Shaping a nanobody against Immunity protein 51

The surface that this nanobody covered on Immunity protein 51, from Actinomycetes, had two kinds of terrain. One was a stretch of beta strands with several hydrophobic side chains. The other was a set of loops rich in aspartate and glutamate, with a tyrosine from a helix nearby.

Target sequence: MTPLKLVETVPGSFSLLLDAGTTQVDEAVRQLGHEPHGYFWTGIARFLVSTEAASLEGRFSYDPEAGMFCAYGKDRAALEELGALLSAVTRDEDRVRTLVADAQAAGIDLDD

Starting nanobody: QVQLVESGGALVQPGGSLRLSCAASGRTSSIRSVRWYRQAPGKEREWVAYILFKSGTMLYEDSVKGRFTISRDDARNTVYLQMNSLKPEDTAVYYCAAETRYNGVPSTYWGQGTQVTVSS

Here is the predicted structure of the unmutated complex.
């Protein structure tokens, strides 16, 4: 799931991580008027879950900062699925443009 | 506003240990993470260790894995860096930095640094 990483923080608890500034789509995100920080990727993740992966809702929590996206919890399978979804987005500039436009049209805050 | 004060830096022999403290004051409930950095003379500042507060995620730079441990005492608003098996190459000024988020606005605050010297 590159560039995302899944780490076990204590036995049975996991964190799905993305270092800000490490994706192929970072410049496209900036050209769309957003900073690709951990809060941006949290907004994208929430939007993806609500629109395309509803089975993931409620199965993890978010702990972002500007330098790092983080989703965490005890449901490893759900975090792996989210990781795969986000990994695909980080490699697809057209996908990112569509997601940003759709999230903005839906009133989702990608700068928070 | 957040203010950070590092302490615990000292002169120590190779193989020794030190515990650094990063004490936070001010709007400390806004802190989301703390990182430790170090800067040796004539070199660029480099990341050492990292803790995310809500999830408890801890990460380390490869050269310190297994020797350094980051930890947090929420009651004292303090983050620690336990440094074991110290080497001369660990000699540097150590800084902590906190990332905060308040009313949707992220900010980064830095301490003044504490000197660690590993020498025989």
């Amino acid at each position: 799931m590159t560039p995302l990483k899944l780490v076990e923080t204590v036995p049975g608890s996991f964190s799905l991580l993305l270092d800000a500034g490490t994706t192929q789509v970072d410049e496209a995100v900036r050209q769309l008027g957003h900073e690709p920080h951990g809060y941006f990727w949290t907004g994208i993740a929430r939007f993806l879950v609500s629109t395309e992966a509803a089975s993931l809702e409620g199965r993890f929590s978010y702990d972002p900062e500007a330098g790092m996206f983080c989703a965490y919890g005890k449901d490893r399978a759900a975090l792996e699925e989210l990781g795969a979804l986000l990994s695909a987005v980080t490699r697809d500039e057209d996908r990112v443009r569509t997601l940003v436009a759709d999230a903005q049209a839906a009133g989702i805050d990608l700068d928070d | 506003q957040v203010q950070l004060v590092e302490s615990g830096g000292a002169l120590v022999q190779p193989g020794g240990s030190l515990r650094l403290s990063c004490a936070a004051s001010g709007r400390t409930s806004s802190i989301r993470s703390v990182r430790w950095y170090r800067q040796a003379p004539g070199k660029e500042r480099e990341w050492v260790a990292y803790i995310l507060f809500k999830s408890g995620t801890m990460l380390y730079e490869d050269s310190v894995k297994g020797r350094f441990t980051i930890s947090r005492d929420d009651a004292r608003n303090t983050v620690y860096l336990q440094m074991n098996s110290l080497k001369p190459e660990d000699t540097a000024v150590y800084y902590c930095a906190a990332e905060t988020r308040y009313n949707g606005v992220p900010s980064t605050y830095w301490g003044q640094g504490t000197q660690v010297t590993v020498s025989s």

All structures here were computed, and each effect on binding was judged from a prediction model's assessment of the interface, not measured. Residues are numbered sequentially along each chain, without an antibody scheme.

At the start, the binder's S33, R35 and Y50 converged on target E65 through hydrogen bonds and a salt bridge. CDR2 lay across the strands and bonded to target D63, while CDR3 reached target A66, Y39 and D112. Each mutant was made from the best design so far, called the working design, and compared with it.

The first mutant, T57H/E99K, ranked far worse. Binder T57 had hydrogen-bonded to target S15 and rested against T9 and L17, while binder E99 had bonded to the backbone of target A66. The mutant could not be placed reliably on the target, and the effects of the two changes could not be separated.

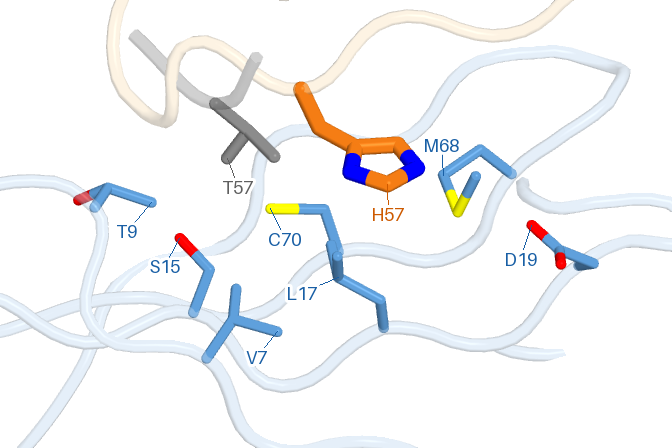
T57H near target T9, S15 and L17, with the old side chain in gray, the new one in orange and target residues in blue. Each close-up shows one of several predicted models, with close polar atoms joined by dashes; the text counts only contacts that most of the models share.

R101L was predicted to be deleterious. In CDR3, the arginine had lain against target Y39 and formed a salt bridge with D112. Leucine kept only the contact with Y39, which suggested that this site favored a side chain able to make polar bonds as well as pack.

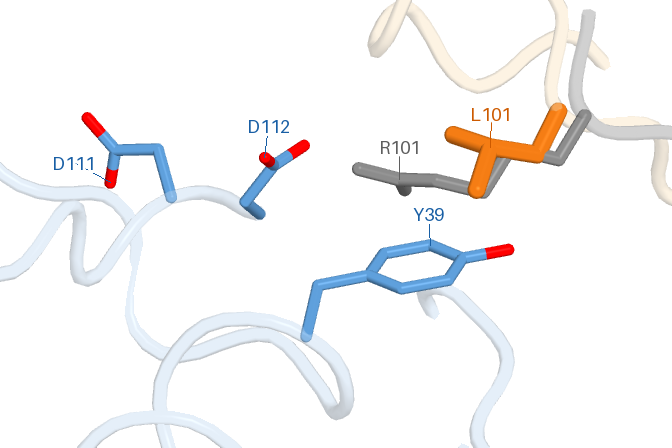
R101L beside target Y39, D111 and D112.

The triple change R35L/L59W/R101F ranked much worse. It removed the arginines that paired with target E65 and D112, and put a bulky tryptophan where binder L59 had met target L17. Any of these could have contributed to the loss of a dependable binding pose.

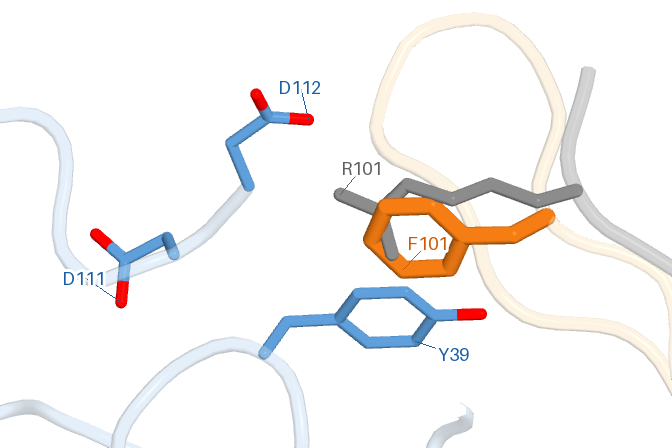
R101F laid onto the working design's pose, with target Y39, D111 and D112.

On its own, E99A ranked worse. This CDR3 glutamate had sat close to the like charge of target E65, but it had also packed against E65 and A66 and bonded to the A66 backbone. The mutant's placement was uncertain. Alanine may have given up more in contact than it saved in repulsion.

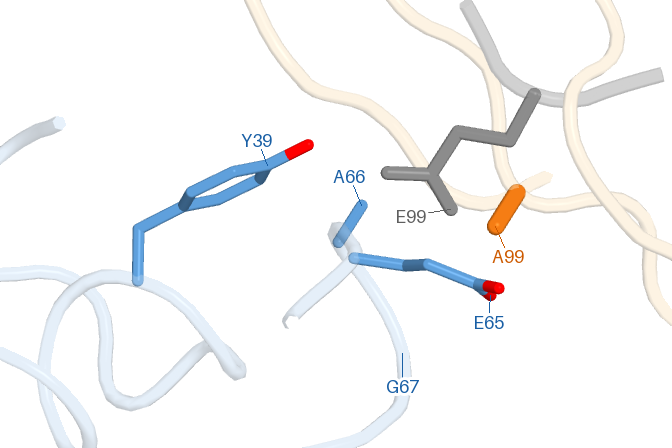
E99A with target Y39, E65, A66 and G67.

For F53H, in CDR2, the predicted effect was deleterious. Phenylalanine had only grazed target D63, and histidine made no consistent contact with the target, so the contacts did not explain the result.

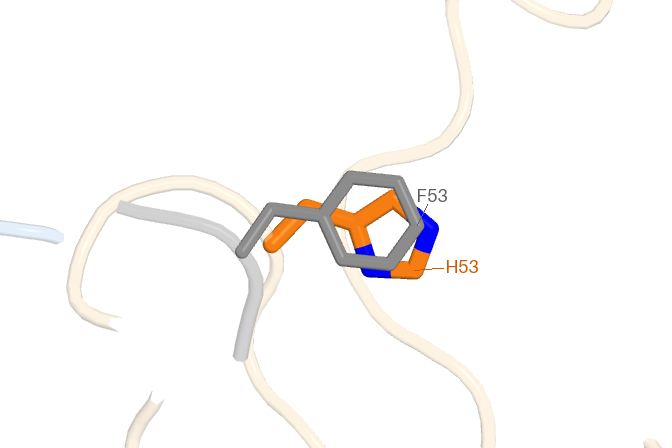
F53H, with no target residue near enough to be drawn.

Y50F/L59E/G104A was predicted to be neutral. Without its hydroxyl, binder residue 50 lost the hydrogen bond to target E65 but stayed against M68. Binder residue 59 traded target L17 for V7, and residue 104 still only brushed target D112. The Y50 hydrogen bond seemed dispensable in this combination, but with no gain, the starting sequence remained the working design.

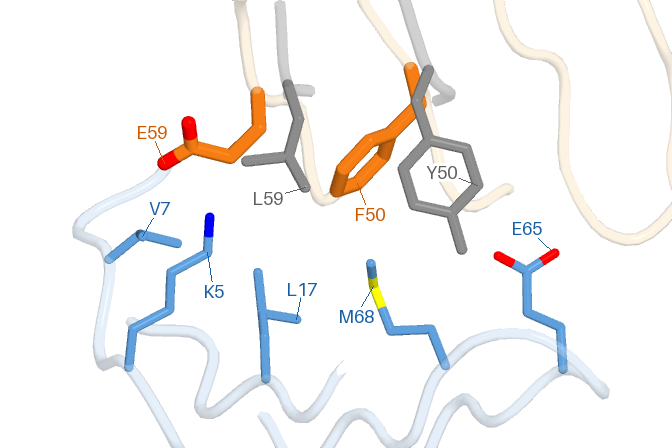
L59E and Y50F with target K5, V7, L17, E65 and M68.

The charge reversal R101E ranked better and was carried forward. Glutamate gave up the salt bridge to target D112, but kept the packing against Y39 and added a hydrogen bond to it, which leucine could not have made. Elsewhere, binder R32 gained a salt bridge to target D63 and a bond to the P64 backbone, binder L52 reached target D63, and binder E99 let go of target A66. Even beside acidic loops, a well-placed hydrogen bond acceptor and the accompanying adjustments apparently outweighed simple charge matching.

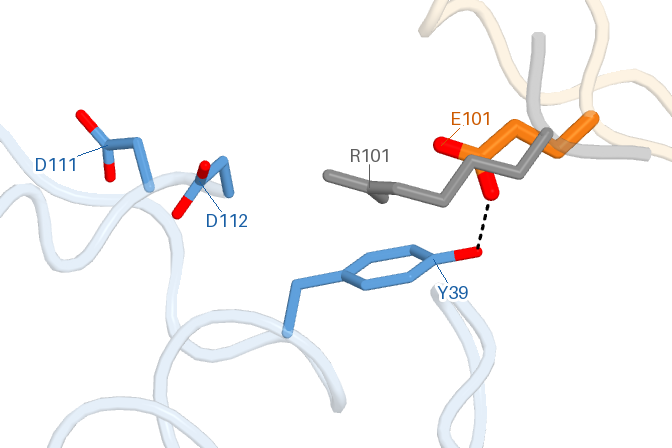
R101E beside target Y39, D111 and D112.

E99I/G104K was predicted to be beneficial, and both CDR3 changes joined the working design. Isoleucine made only glancing contact with target E65, while lysine lay against target Y39 from a position where glycine had held no lasting contact. Binder E101 picked up a hydrogen bond to the target A66 backbone, although it also came near the like charge of E65, and binder K54 lost its backbone bond to target D63. The pair made CDR3 less negative without shrinking residue 99 to an alanine, which may have suited the acidic surface. Neither change could be credited alone.

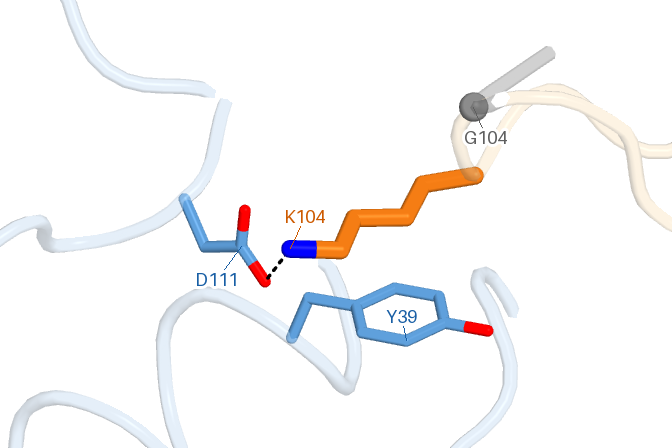
G104K near target Y39 and D111.

With R35Y/S55A/T57I, the design ranked far worse. The changes removed binder R35's salt bridge to target E65, along with the hydroxyls of S55 and T57, residues that had bonded to target D63 and S15. No trustworthy pose emerged, perhaps because too many polar anchors went at once.

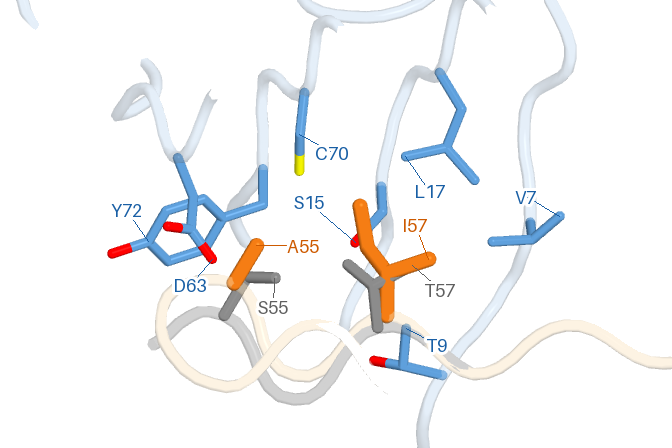
T57I and S55A laid onto the working design's pose, near target S15, L17, D63 and Y72.

L52H/E101Y/K104N was predicted to be strongly deleterious. Binder L52 had nestled against target D63, E65 and C70, while binder E101 and K104 had both met target Y39. With CDR2 and CDR3 altered together and the resulting complex poorly defined, no single cause stood out.

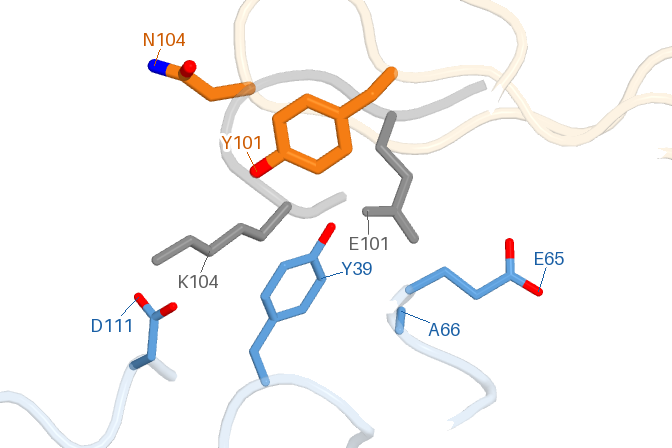
E101Y and K104N laid onto the working design's pose, with target Y39, E65, A66 and D111.

The pair R35H/K104F ranked much worse. Histidine is shorter than arginine and mostly uncharged, so it was unlikely to preserve the salt bridge to target E65. Phenylalanine might have replaced lysine against target Y39, but the modelled arrangement was too uncertain to tell.

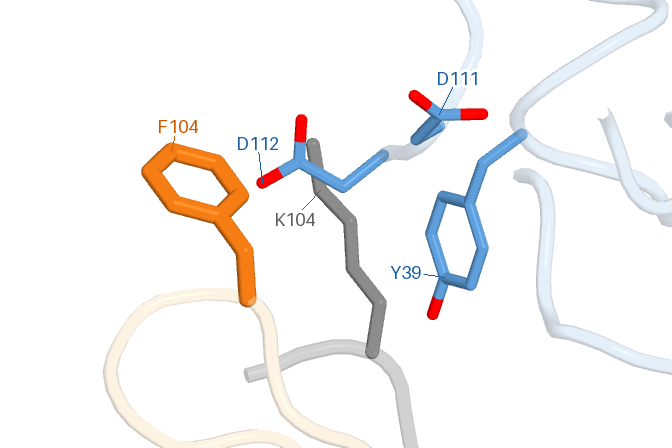
K104F beside target Y39, D111 and D112.

Three CDR2 changes, L52F/K54R/M58I, were predicted to be highly deleterious. Binder L52 and K54 had both contacted target D63, and binder M58 had leaned on target T9. Larger side chains at 52 and 54 may have crowded the target loop, though there was no reliable pose in which to check this.

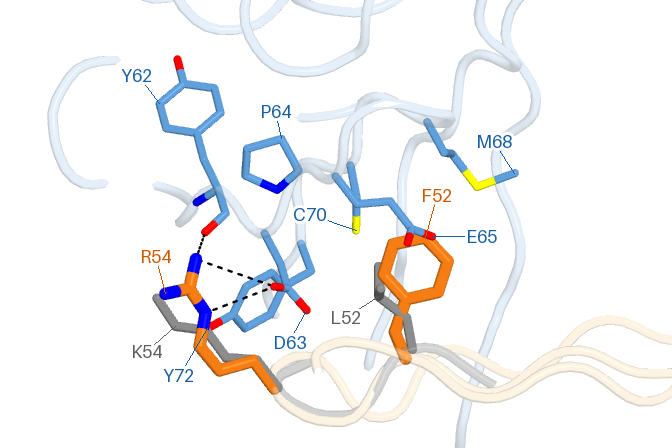
L52F and K54R near target D63, E65, M68, C70 and Y72.

S33H/T57I/M58I ranked far better and became the working design. In CDR1, histidine kept the hydrogen bond that serine had made to target E65 and added packing against E65 and M68. Binder residue 57 left target T9, S15 and L17 for the ring of Y72, a suitable partner for isoleucine, while residue 58 now only skimmed target T9.

The nanobody also shifted on the target. Its R35 switched salt bridge partners from target E65 to D19, its framework W47 met target V7, and its R32 exchanged bonds to target D63 and P64 for packing against E65. The gain may have come from this new fit as a whole. Both T57I and M58I had appeared in mutants that ranked far worse, a reminder that a poor combination does not rule out each of its members.

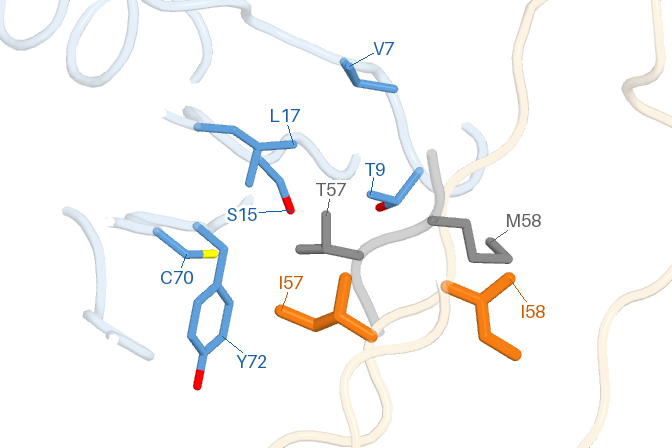
T57I and M58I near target T9, S15, L17 and Y72.

In this background, R35H/K104I was predicted to be strongly deleterious. Binder R35 had been paired with target D19. Binder K104, still against target Y39, had by then acquired a salt bridge to D112 and a bond to the D111 backbone. Removing two positive charges that faced an acidic surface plausibly explained why the mutant found no well-defined position.

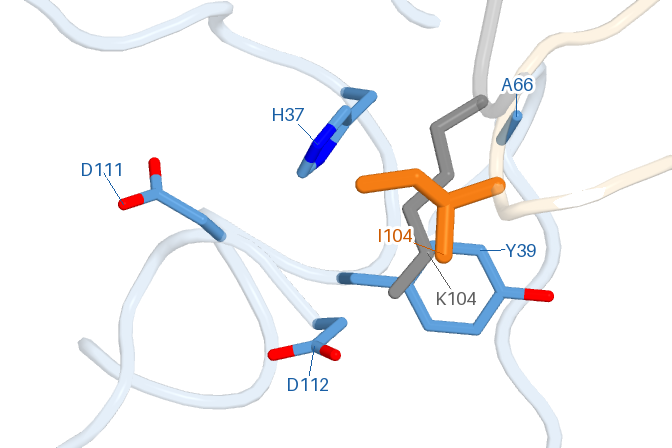
K104I with target H37, Y39, A66, D111 and D112.

K104Y/P106A ranked about the same and was not kept. Tyrosine stayed against target Y39 but lost lysine's bonds to D111 and D112, while alanine retained proline's contact with target A66 but not G67. The lysine's salt bridge therefore looked nonessential, at least with tyrosine in its place. That hinted that R35H had been the costlier half of the previous mutant.

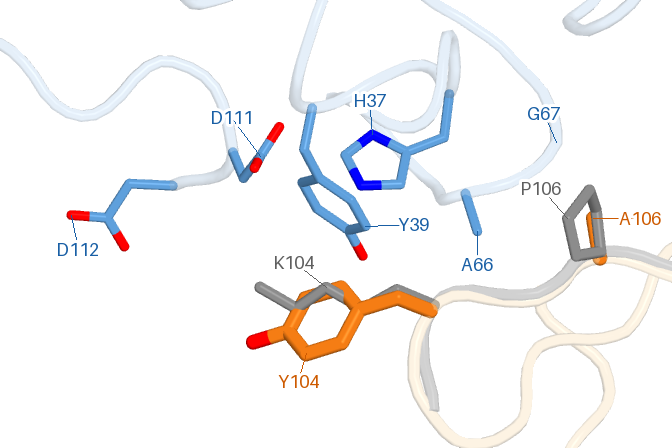
K104Y and P106A near target Y39, A66, G67, D111 and D112.

The single change E101F ranked far worse. Glutamate had hydrogen-bonded to both target Y39 and the A66 backbone. Phenylalanine's bulky side chain could make neither bond, and the mutant had no convincing placement. As with leucine earlier, hydrophobic surface seemed a poor substitute for a polar tip at this position.

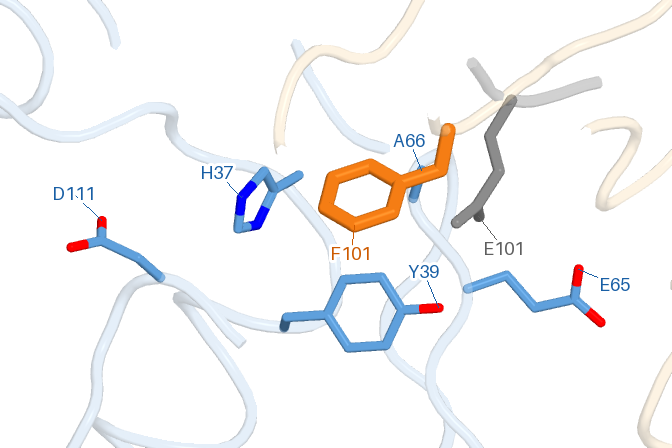
E101F with target H37, Y39, E65, A66 and D111.

S30I/H33S/I99E was predicted to be severely deleterious. Binder S30 had made no persistent target contact, and the other two changes restored starting residues. One removed the histidine ring from target E65 and M68, while the other returned a negative charge to the vicinity of E65. Those two were the likelier causes, though the pose was too doubtful to confirm it.

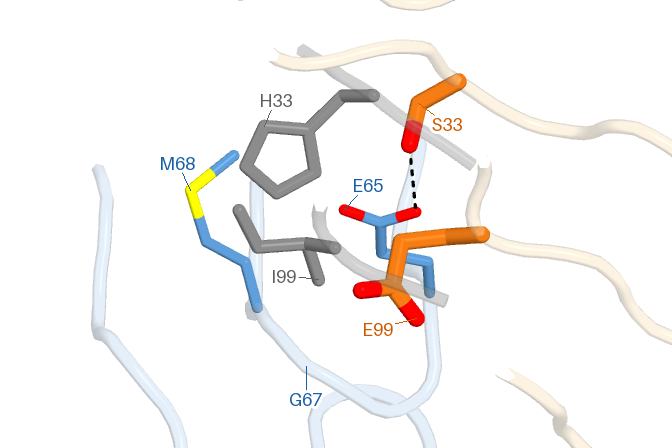
H33S and I99E with target E65, G67 and M68.

The best design overall carried S33H/T57I/M58I/E99I/R101E/G104K. It ranked far better than the start, and its interface was predicted with confidence.

Final nanobody: QVQLVESGGALVQPGGSLRLSCAASGRTSSIRHVRWYRQAPGKEREWVAYILFKSGIILYEDSVKGRFTISRDDARNTVYLQMNSLKPEDTAVYYCAAITEYNKVPSTYWGQGTQVTVSS

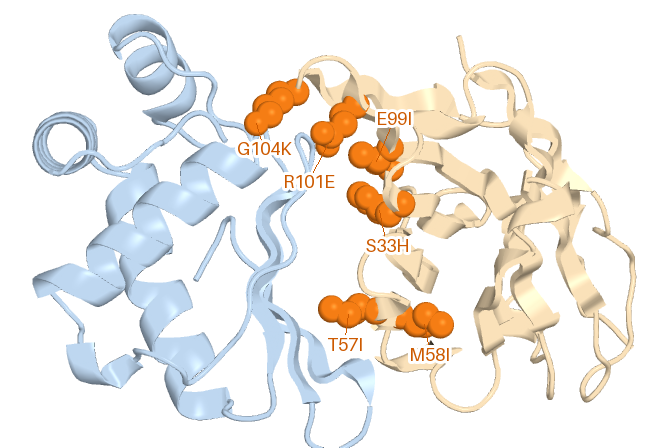
The final complex, with the target in pale blue, the binder in pale orange and side chains that differ from the start as orange spheres.

Against this target, the predictions favored polar anchors surrounded by hydrophobic packing. The clearest preference was at binder position 101, where glutamate bonded to target Y39 and the A66 backbone and outranked arginine. Arginine at 35 also appeared important, pairing with target E65 or D19. Every mutant that replaced it ranked far worse, although each carried other changes too.

The remaining preferences came from combinations. The predictions favored histidine at binder 33, able both to bond to target E65 and to pack against M68, together with isoleucines at 57, against target Y72, and at 58. They also favored an uncharged isoleucine at 99 alongside lysine at 104, where tyrosine could cover target Y39 as well. Around these, binder W47, Y50, L52 and L59 covered the strands, and binder S55 held target D63.

The changes to avoid, on these predictions, were hydrophobic residues at binder 101, loss of the arginine at 35, alanine at 99 and histidine at 53. Rings in place of binder L52 were also suspect, though they were only tried alongside other changes.